Q: One arginine stands out at this site, touched by a loop and two helices of the starting 63-residue minibinder. It belongs to the target, the Activator of Hsp90 ATPase-like protein from Abyssicoccus albus.

Target: MTYEYPEIFEMDKKYYVVFKKTFDASPSKVFECITKQTSQWNEMIHFDQVKDGSNFTLQLDETNSSSLTLPILSVSNDELLKLEWPKGYVQFDLHSQSPISTMCSLTQVSETLSNRLIHDITNWHVALINIEQMLLDANHQYDNDDYKPLYDYYVKEMNAL

Starting binder: VKTRSEILREFKREVRRLLRRFPPSDTFSRDFERAEDRIFDKFWGYPGFYWTMEMLIWRFENR

Predicted complex (target, then binder):
């Protein structure tokens, strides 16, 4: 299986992970999938109001009280979603290539290099694979089968830094 | 045969046990990371639980 790997680099004591992926859908369709159909591409992230000054929630199971509310740092509809993330932030940038094609950049910035960052990179890669499948199949269900091979790759990549 | 909810509760219990062993300032030490890895290996097959672990650690660091 061939994966589209991000650019990973350190600058000014921060770590940058930049995924780039072209989706066969309009920016508004991609943005809708990211913000309104979260259960199909991840297990934790939930949005209520997606706008500047609002919050999003990290929560795995509605039957447990454990959750974390974090700010949405910036929104430009169909173009940009920036989320606070532990030790940094995550940002989606959507750029129209045509009426039916969007180039997406997903950037994670972290102040720390740790096992947690390796798992974050892996989870975001799995998320992007699932977003692509959502755009191809309206009945898509979240699938994390790619997690293990991607995690094994990123452990090696991050240890080589 | 455990349910997803039962497994999640066991996982959270293990993470809380880990957090009691370390000060909030020490969650990036080699010892902490080895203990994290042992929990994750025990619950491998449920990789979505990692963001749950990250969430619990973040709250512990920022209380």
């Amino acid at each position: 299986m061939t994966y589209e790997y991000p650019e990973i680099f350190e600058m000014d004591k921060k770590y940058y992970v930049v995924f780039k992926k072209t989706f066969d859908a309009s920016p508004s369709k991609v943005f809708e999938c990211i913000t309104k159909q979260t259960s199909q591409w991840n297990e934790m992230i939930h949005f209520d109001q997606v706008k500047d000054g609002s919050n999003f929630t990290l929560q795995l199971d509605e039957t447990n009280s454990s959750s974390l509310t974090l700010p949405i740092l910036s929104v430009s509809n169909d173009e940009l979603l920036k989320l606070e993330w532990p030790k940094g932030y995550v940002q989606f940038d959507l750029h129209s290539q045509s009426p039916i094609s969007t180039m997406c950049s997903l950037t994670q910035v972290s102040e720390t290099l740790s096992n947690r960052l390796i798992h974050d990179i892996t989870n975001w890669h799995v998320a992007l694979i699932n977003i692509e499948q959502m755009l191809l199949d309206a009945n898509h269900q979240y699938d994390n089968d790619d997690y293990k091979p991607l995690y094994d790759y990123y452990v090696k990549e991050m240890n080589a830094l | 045969v455990k349910t997803r909810s039962e497994i999640l509760r066991e996982f959270k219990r293990e993470v809380r046990r880990l957090l009691r062993r370390f000060p909030p300032s020490d969650t990036f030490s080699r010892d902490f990371e080895r203990a994290e890895d042992r929990i994750f290996d025990k619950f491998w097959g449920y990789p979505g639980f990692y963001w749950t672990m990250e969430m619990l650690i973040w709250r512990f660091e920022n209380r």

How do they meet?

A: That arginine is R116. The binder's third helix lies across the site, flanked by the other two. All structures and binding effects here are inferred by computation, not measured. Each mutant is compared with the template, the best design so far.

Q: What does F40Y do in the binder's second helix?

A: It ranks higher and becomes the template. Phenylalanine rests against target H119 and Y147, while tyrosine keeps only H119. Nearby, the backbone of binder P47 gains a hydrogen bond to target N123, so the benefit may be indirect.

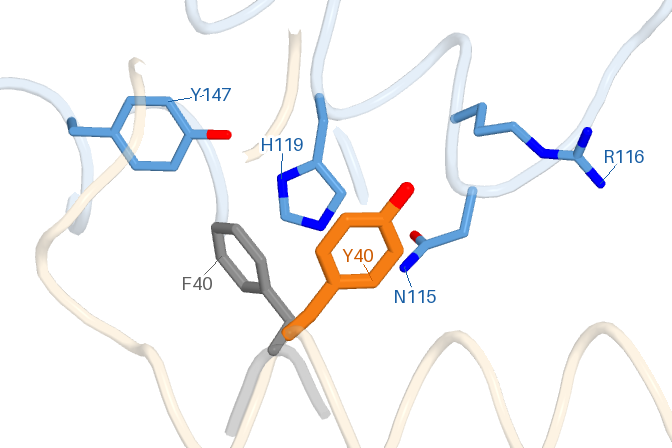
F40Y, with the old side chain gray, the new one orange, and target N115, R116, H119 and Y147 blue. Each close-up shows one of several predicted models, with close polar atoms joined by dashes; a bond that most other predictions lack is treated as absent in the text.

Q: And W51F, in the third helix?

A: This mutant ranks far lower. Tryptophan fills a pocket of target N42, M44, I45, W85, N123 and W124, and hydrogen-bonds to D120. Phenylalanine, smaller and lacking the ring NH, retains only M44, W85 and N123.

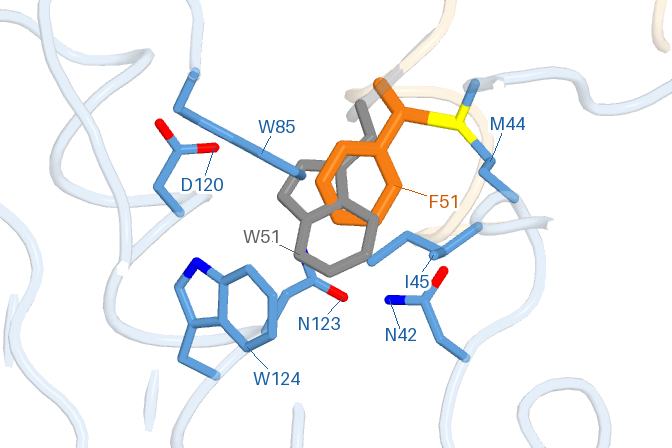
W51F among target M44, W85, D120, N123 and W124.

Q: What about Y50N, next door?

A: It ranks higher and is carried forward. Tyrosine leans on target H119 and Y147; asparagine hydrogen-bonds to both while staying against H119. Either those bonds or the reduced bulk could help.

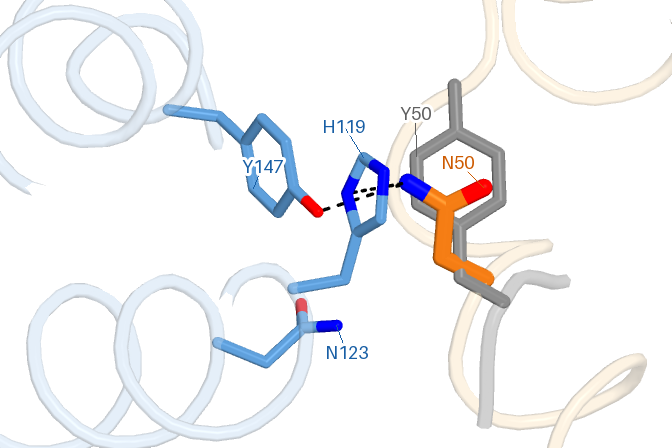
Y50N beside target H119, N123 and Y147.

Q: How do E54D and W58T fare together in that helix?

A: The pair ranks far lower. In the template, E54 touches target P86, and W58 covers target L68, L70 and P86. The mutant cannot be placed reliably, so its contacts are unknown. Uncovering that hydrophobic patch could hurt, but neither substitution is isolated.

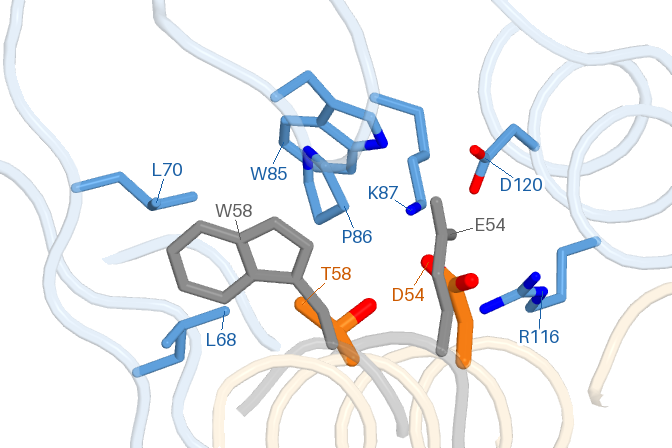
E54D and W58T near target L68, L70, P86, R116 and D120.

Q: And T27V, in the binder's first loop?

A: Valine ranks far lower. The backbone hydrogen bond to target R116 survives removal of the hydroxyl, so local contacts do not explain the drop.

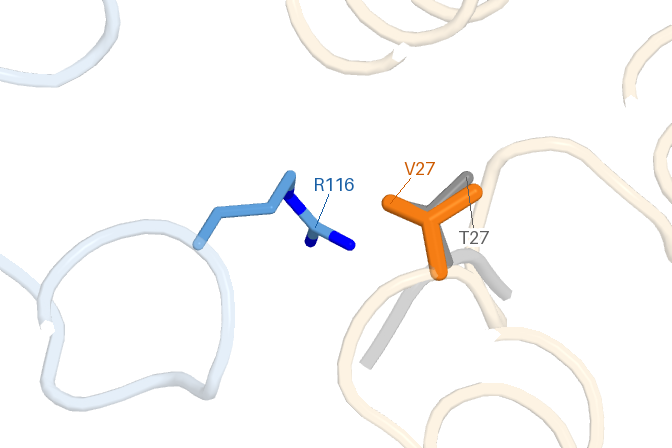
T27V beside target R116.

Q: What does W51F do with N50 in place?

A: It again ranks far lower. The bond to target D120 disappears, along with packing against N42, I45 and W124. Binder N50 also trades its hydrogen bond with target H119 for one with N123.

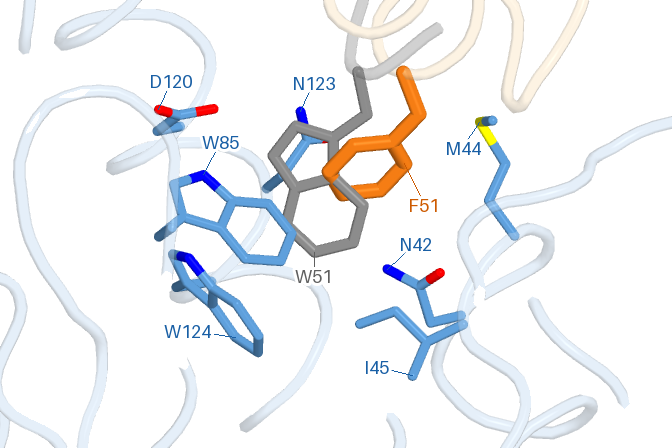
W51F with target N42, I45, W85, D120 and W124.

Q: What about R4E, in the first helix?

A: The charge reversal ranks far lower. Arginine forms salt bridges with target E43 and E62. Glutamate forfeits both and brings negative charge near E43, probably turning attraction into repulsion.

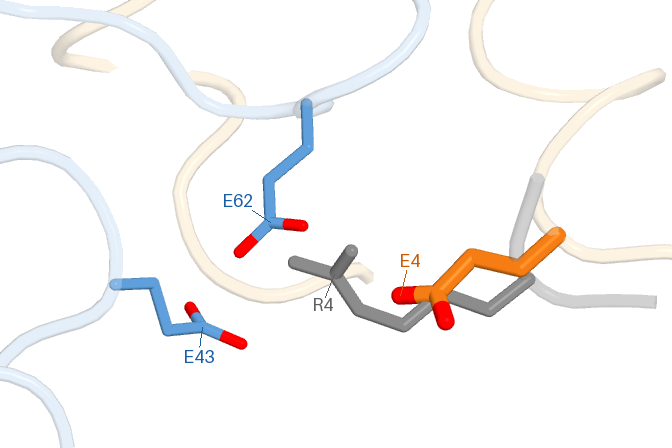
R4E near target E43 and E62.

Q: And L56E, in the third helix?

A: That ranks far lower. Leucine only grazes target L60, and glutamate gains a hydrogen bond to target S66. However, binder K12 loses its salt bridge to target D61. Placing a charge beside a hydrophobic surface may cost more than the new bond returns.

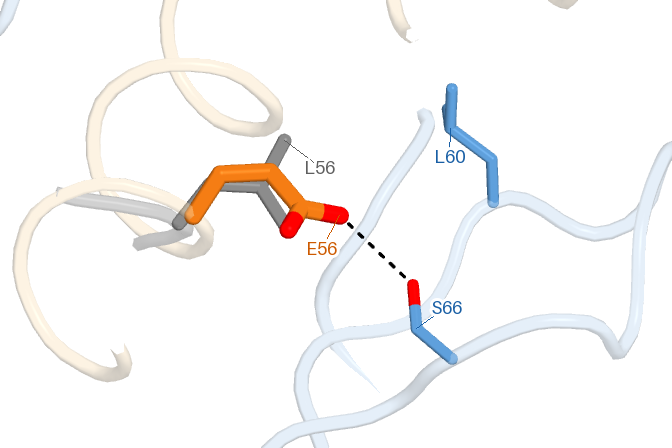
L56E near target L60 and S66.

Q: What happens with G48D and N50A, early in that helix?

A: Together they rank higher, and both enter the template. Where glycine makes little contact, aspartate hydrogen-bonds to target N144, despite the like charge of target E43. Alanine gives up asparagine's hydrogen bonds but stays against target H119. Those bonds seem dispensable here, though neither substitution can be credited alone.

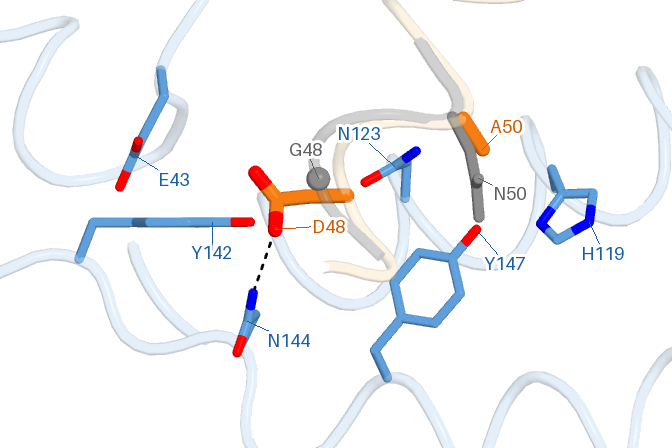
G48D and N50A with target E43, H119, N144 and Y147.

Q: How does Y40E do?

A: It ranks far lower, although glutamate keeps contact with target H119 and adds hydrogen bonds to it and N115. Binder W44 loses its packing against target H119 and Y147, suggesting that a ring at position 40 supports this aromatic cluster.

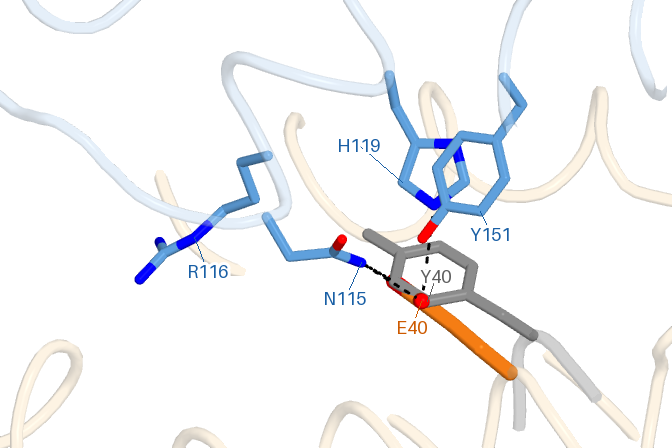
Y40E beside target N115, R116, H119 and Y151.

Q: And W51F with I57V, both in the third helix?

A: This mutant ranks far lower. Valine touches target R116 just as isoleucine does. Phenylalanine keeps most pocket contacts but loses target M44 and the hydrogen bond to D120. This pair alone cannot apportion the loss.

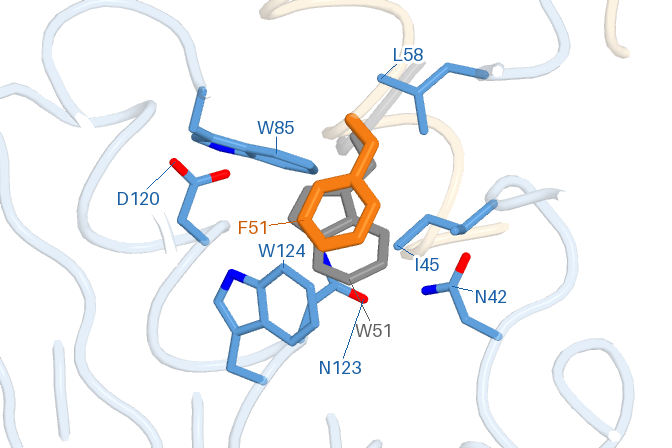
W51F among target N42, I45, W85, D120 and W124.

Q: What about W51F alone on this template?

A: It ranks lower, though less steeply, hinting that I57V adds to the previous penalty. The ring reaches target L58 instead of M44. Packing varies among the W51F mutants, but all lack the hydrogen bond to target D120, a plausible common cause.

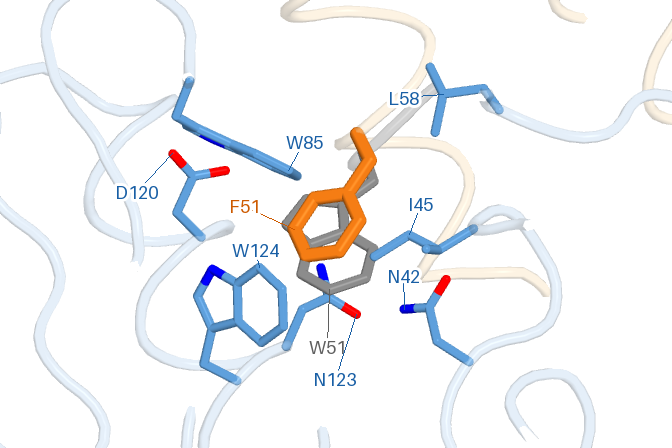
W51F with target I45, L58, W85, D120 and N123.

Q: And the neighbouring substitution T52V?

A: It ranks lower. Threonine brushes target M44 and L60, whereas valine settles against M44. Binder R4 loses its salt bridge to target E62, so the extra packing may come with an unfavourable shift elsewhere.

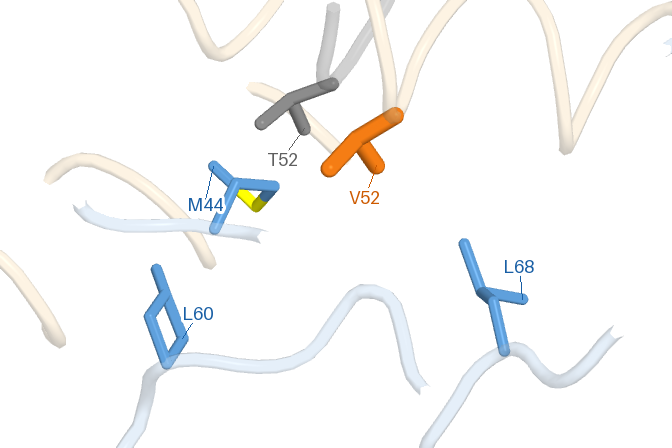
T52V near target M44, L60 and L68.

Q: What does F43Y do in the second helix?

A: It ranks about level, and the template keeps phenylalanine. Neither ring engages the target consistently, which probably leaves the added hydroxyl little to do.

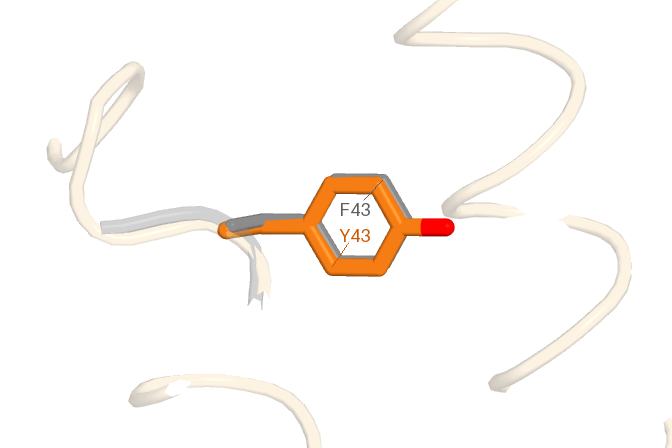
F43Y, with no target residue near enough to draw.

Q: How about E54S?

A: Serine ranks lower. Glutamate lies against target P86 and R116, close to the negative D120. Serine removes that like charge but scarcely reaches R116 or D120, so lost packing seems to outweigh any relief.

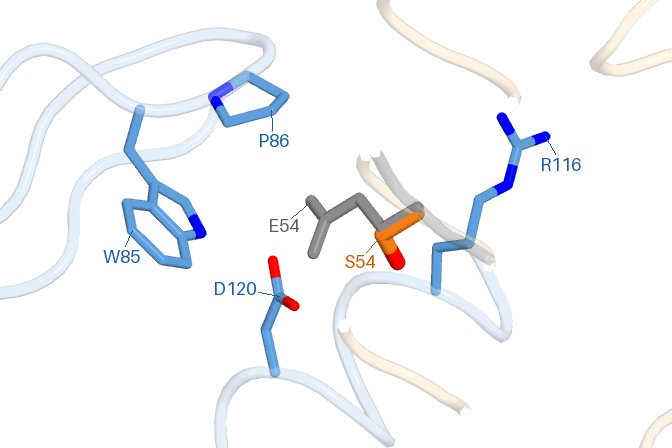
E54S beside target W85, P86, R116 and D120.

Q: And E54A?

A: Alanine ranks far lower. It touches target R116 but, like serine, misses P86, suggesting that glutamate's reach matters. Binder W44 also loses contact with target H119 and its backbone bond to K148, which may explain the larger fall.

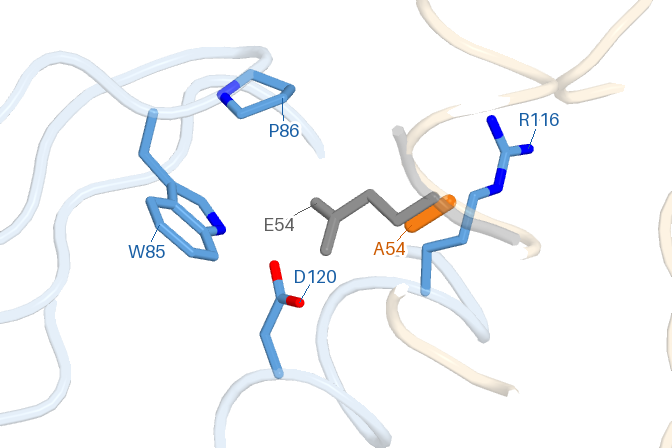
E54A beside target W85, P86, R116 and D120.

Q: Which design comes out best overall?

A: The template carrying F40Y, G48D and Y50A, the latter reached through asparagine. It ranks far higher than the start, and its interface is predicted with confidence.

Final binder: VKTRSEILREFKREVRRLLRRFPPSDTFSRDFERAEDRIYDKFWGYPDFAWTMEMLIWRFENR

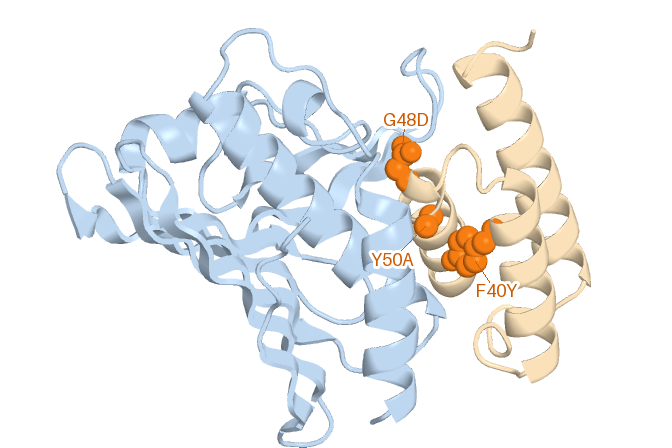
The final complex, with the target pale blue, the binder pale orange and side chains that differ from the start as orange spheres.

Q: What does this target want from a binder?

A: The predictions favour tryptophan at binder position 51, filling the pocket and donating a hydrogen bond to target D120. They also favour arginine at 4, facing target E43 and E62; tyrosine at 40, against target H119; and glutamate at 54, spanning target P86 and R116. Position 50 appears to suit a small side chain, best as alanine paired with aspartate at 48.

Binder F28, W44, M55 and W58 supply further modelled packing, while binder E36 and E61 form salt bridges with target R116, though none is varied alone.

The predictions discourage phenylalanine at 51, short side chains at 54, glutamate at 4, 40 or 56, and valine in place of threonine at 27 or 52. A new hydrogen bond or hydrophobic contact does not by itself improve predicted binding, so each gain needs weighing against what the rest of the interface loses.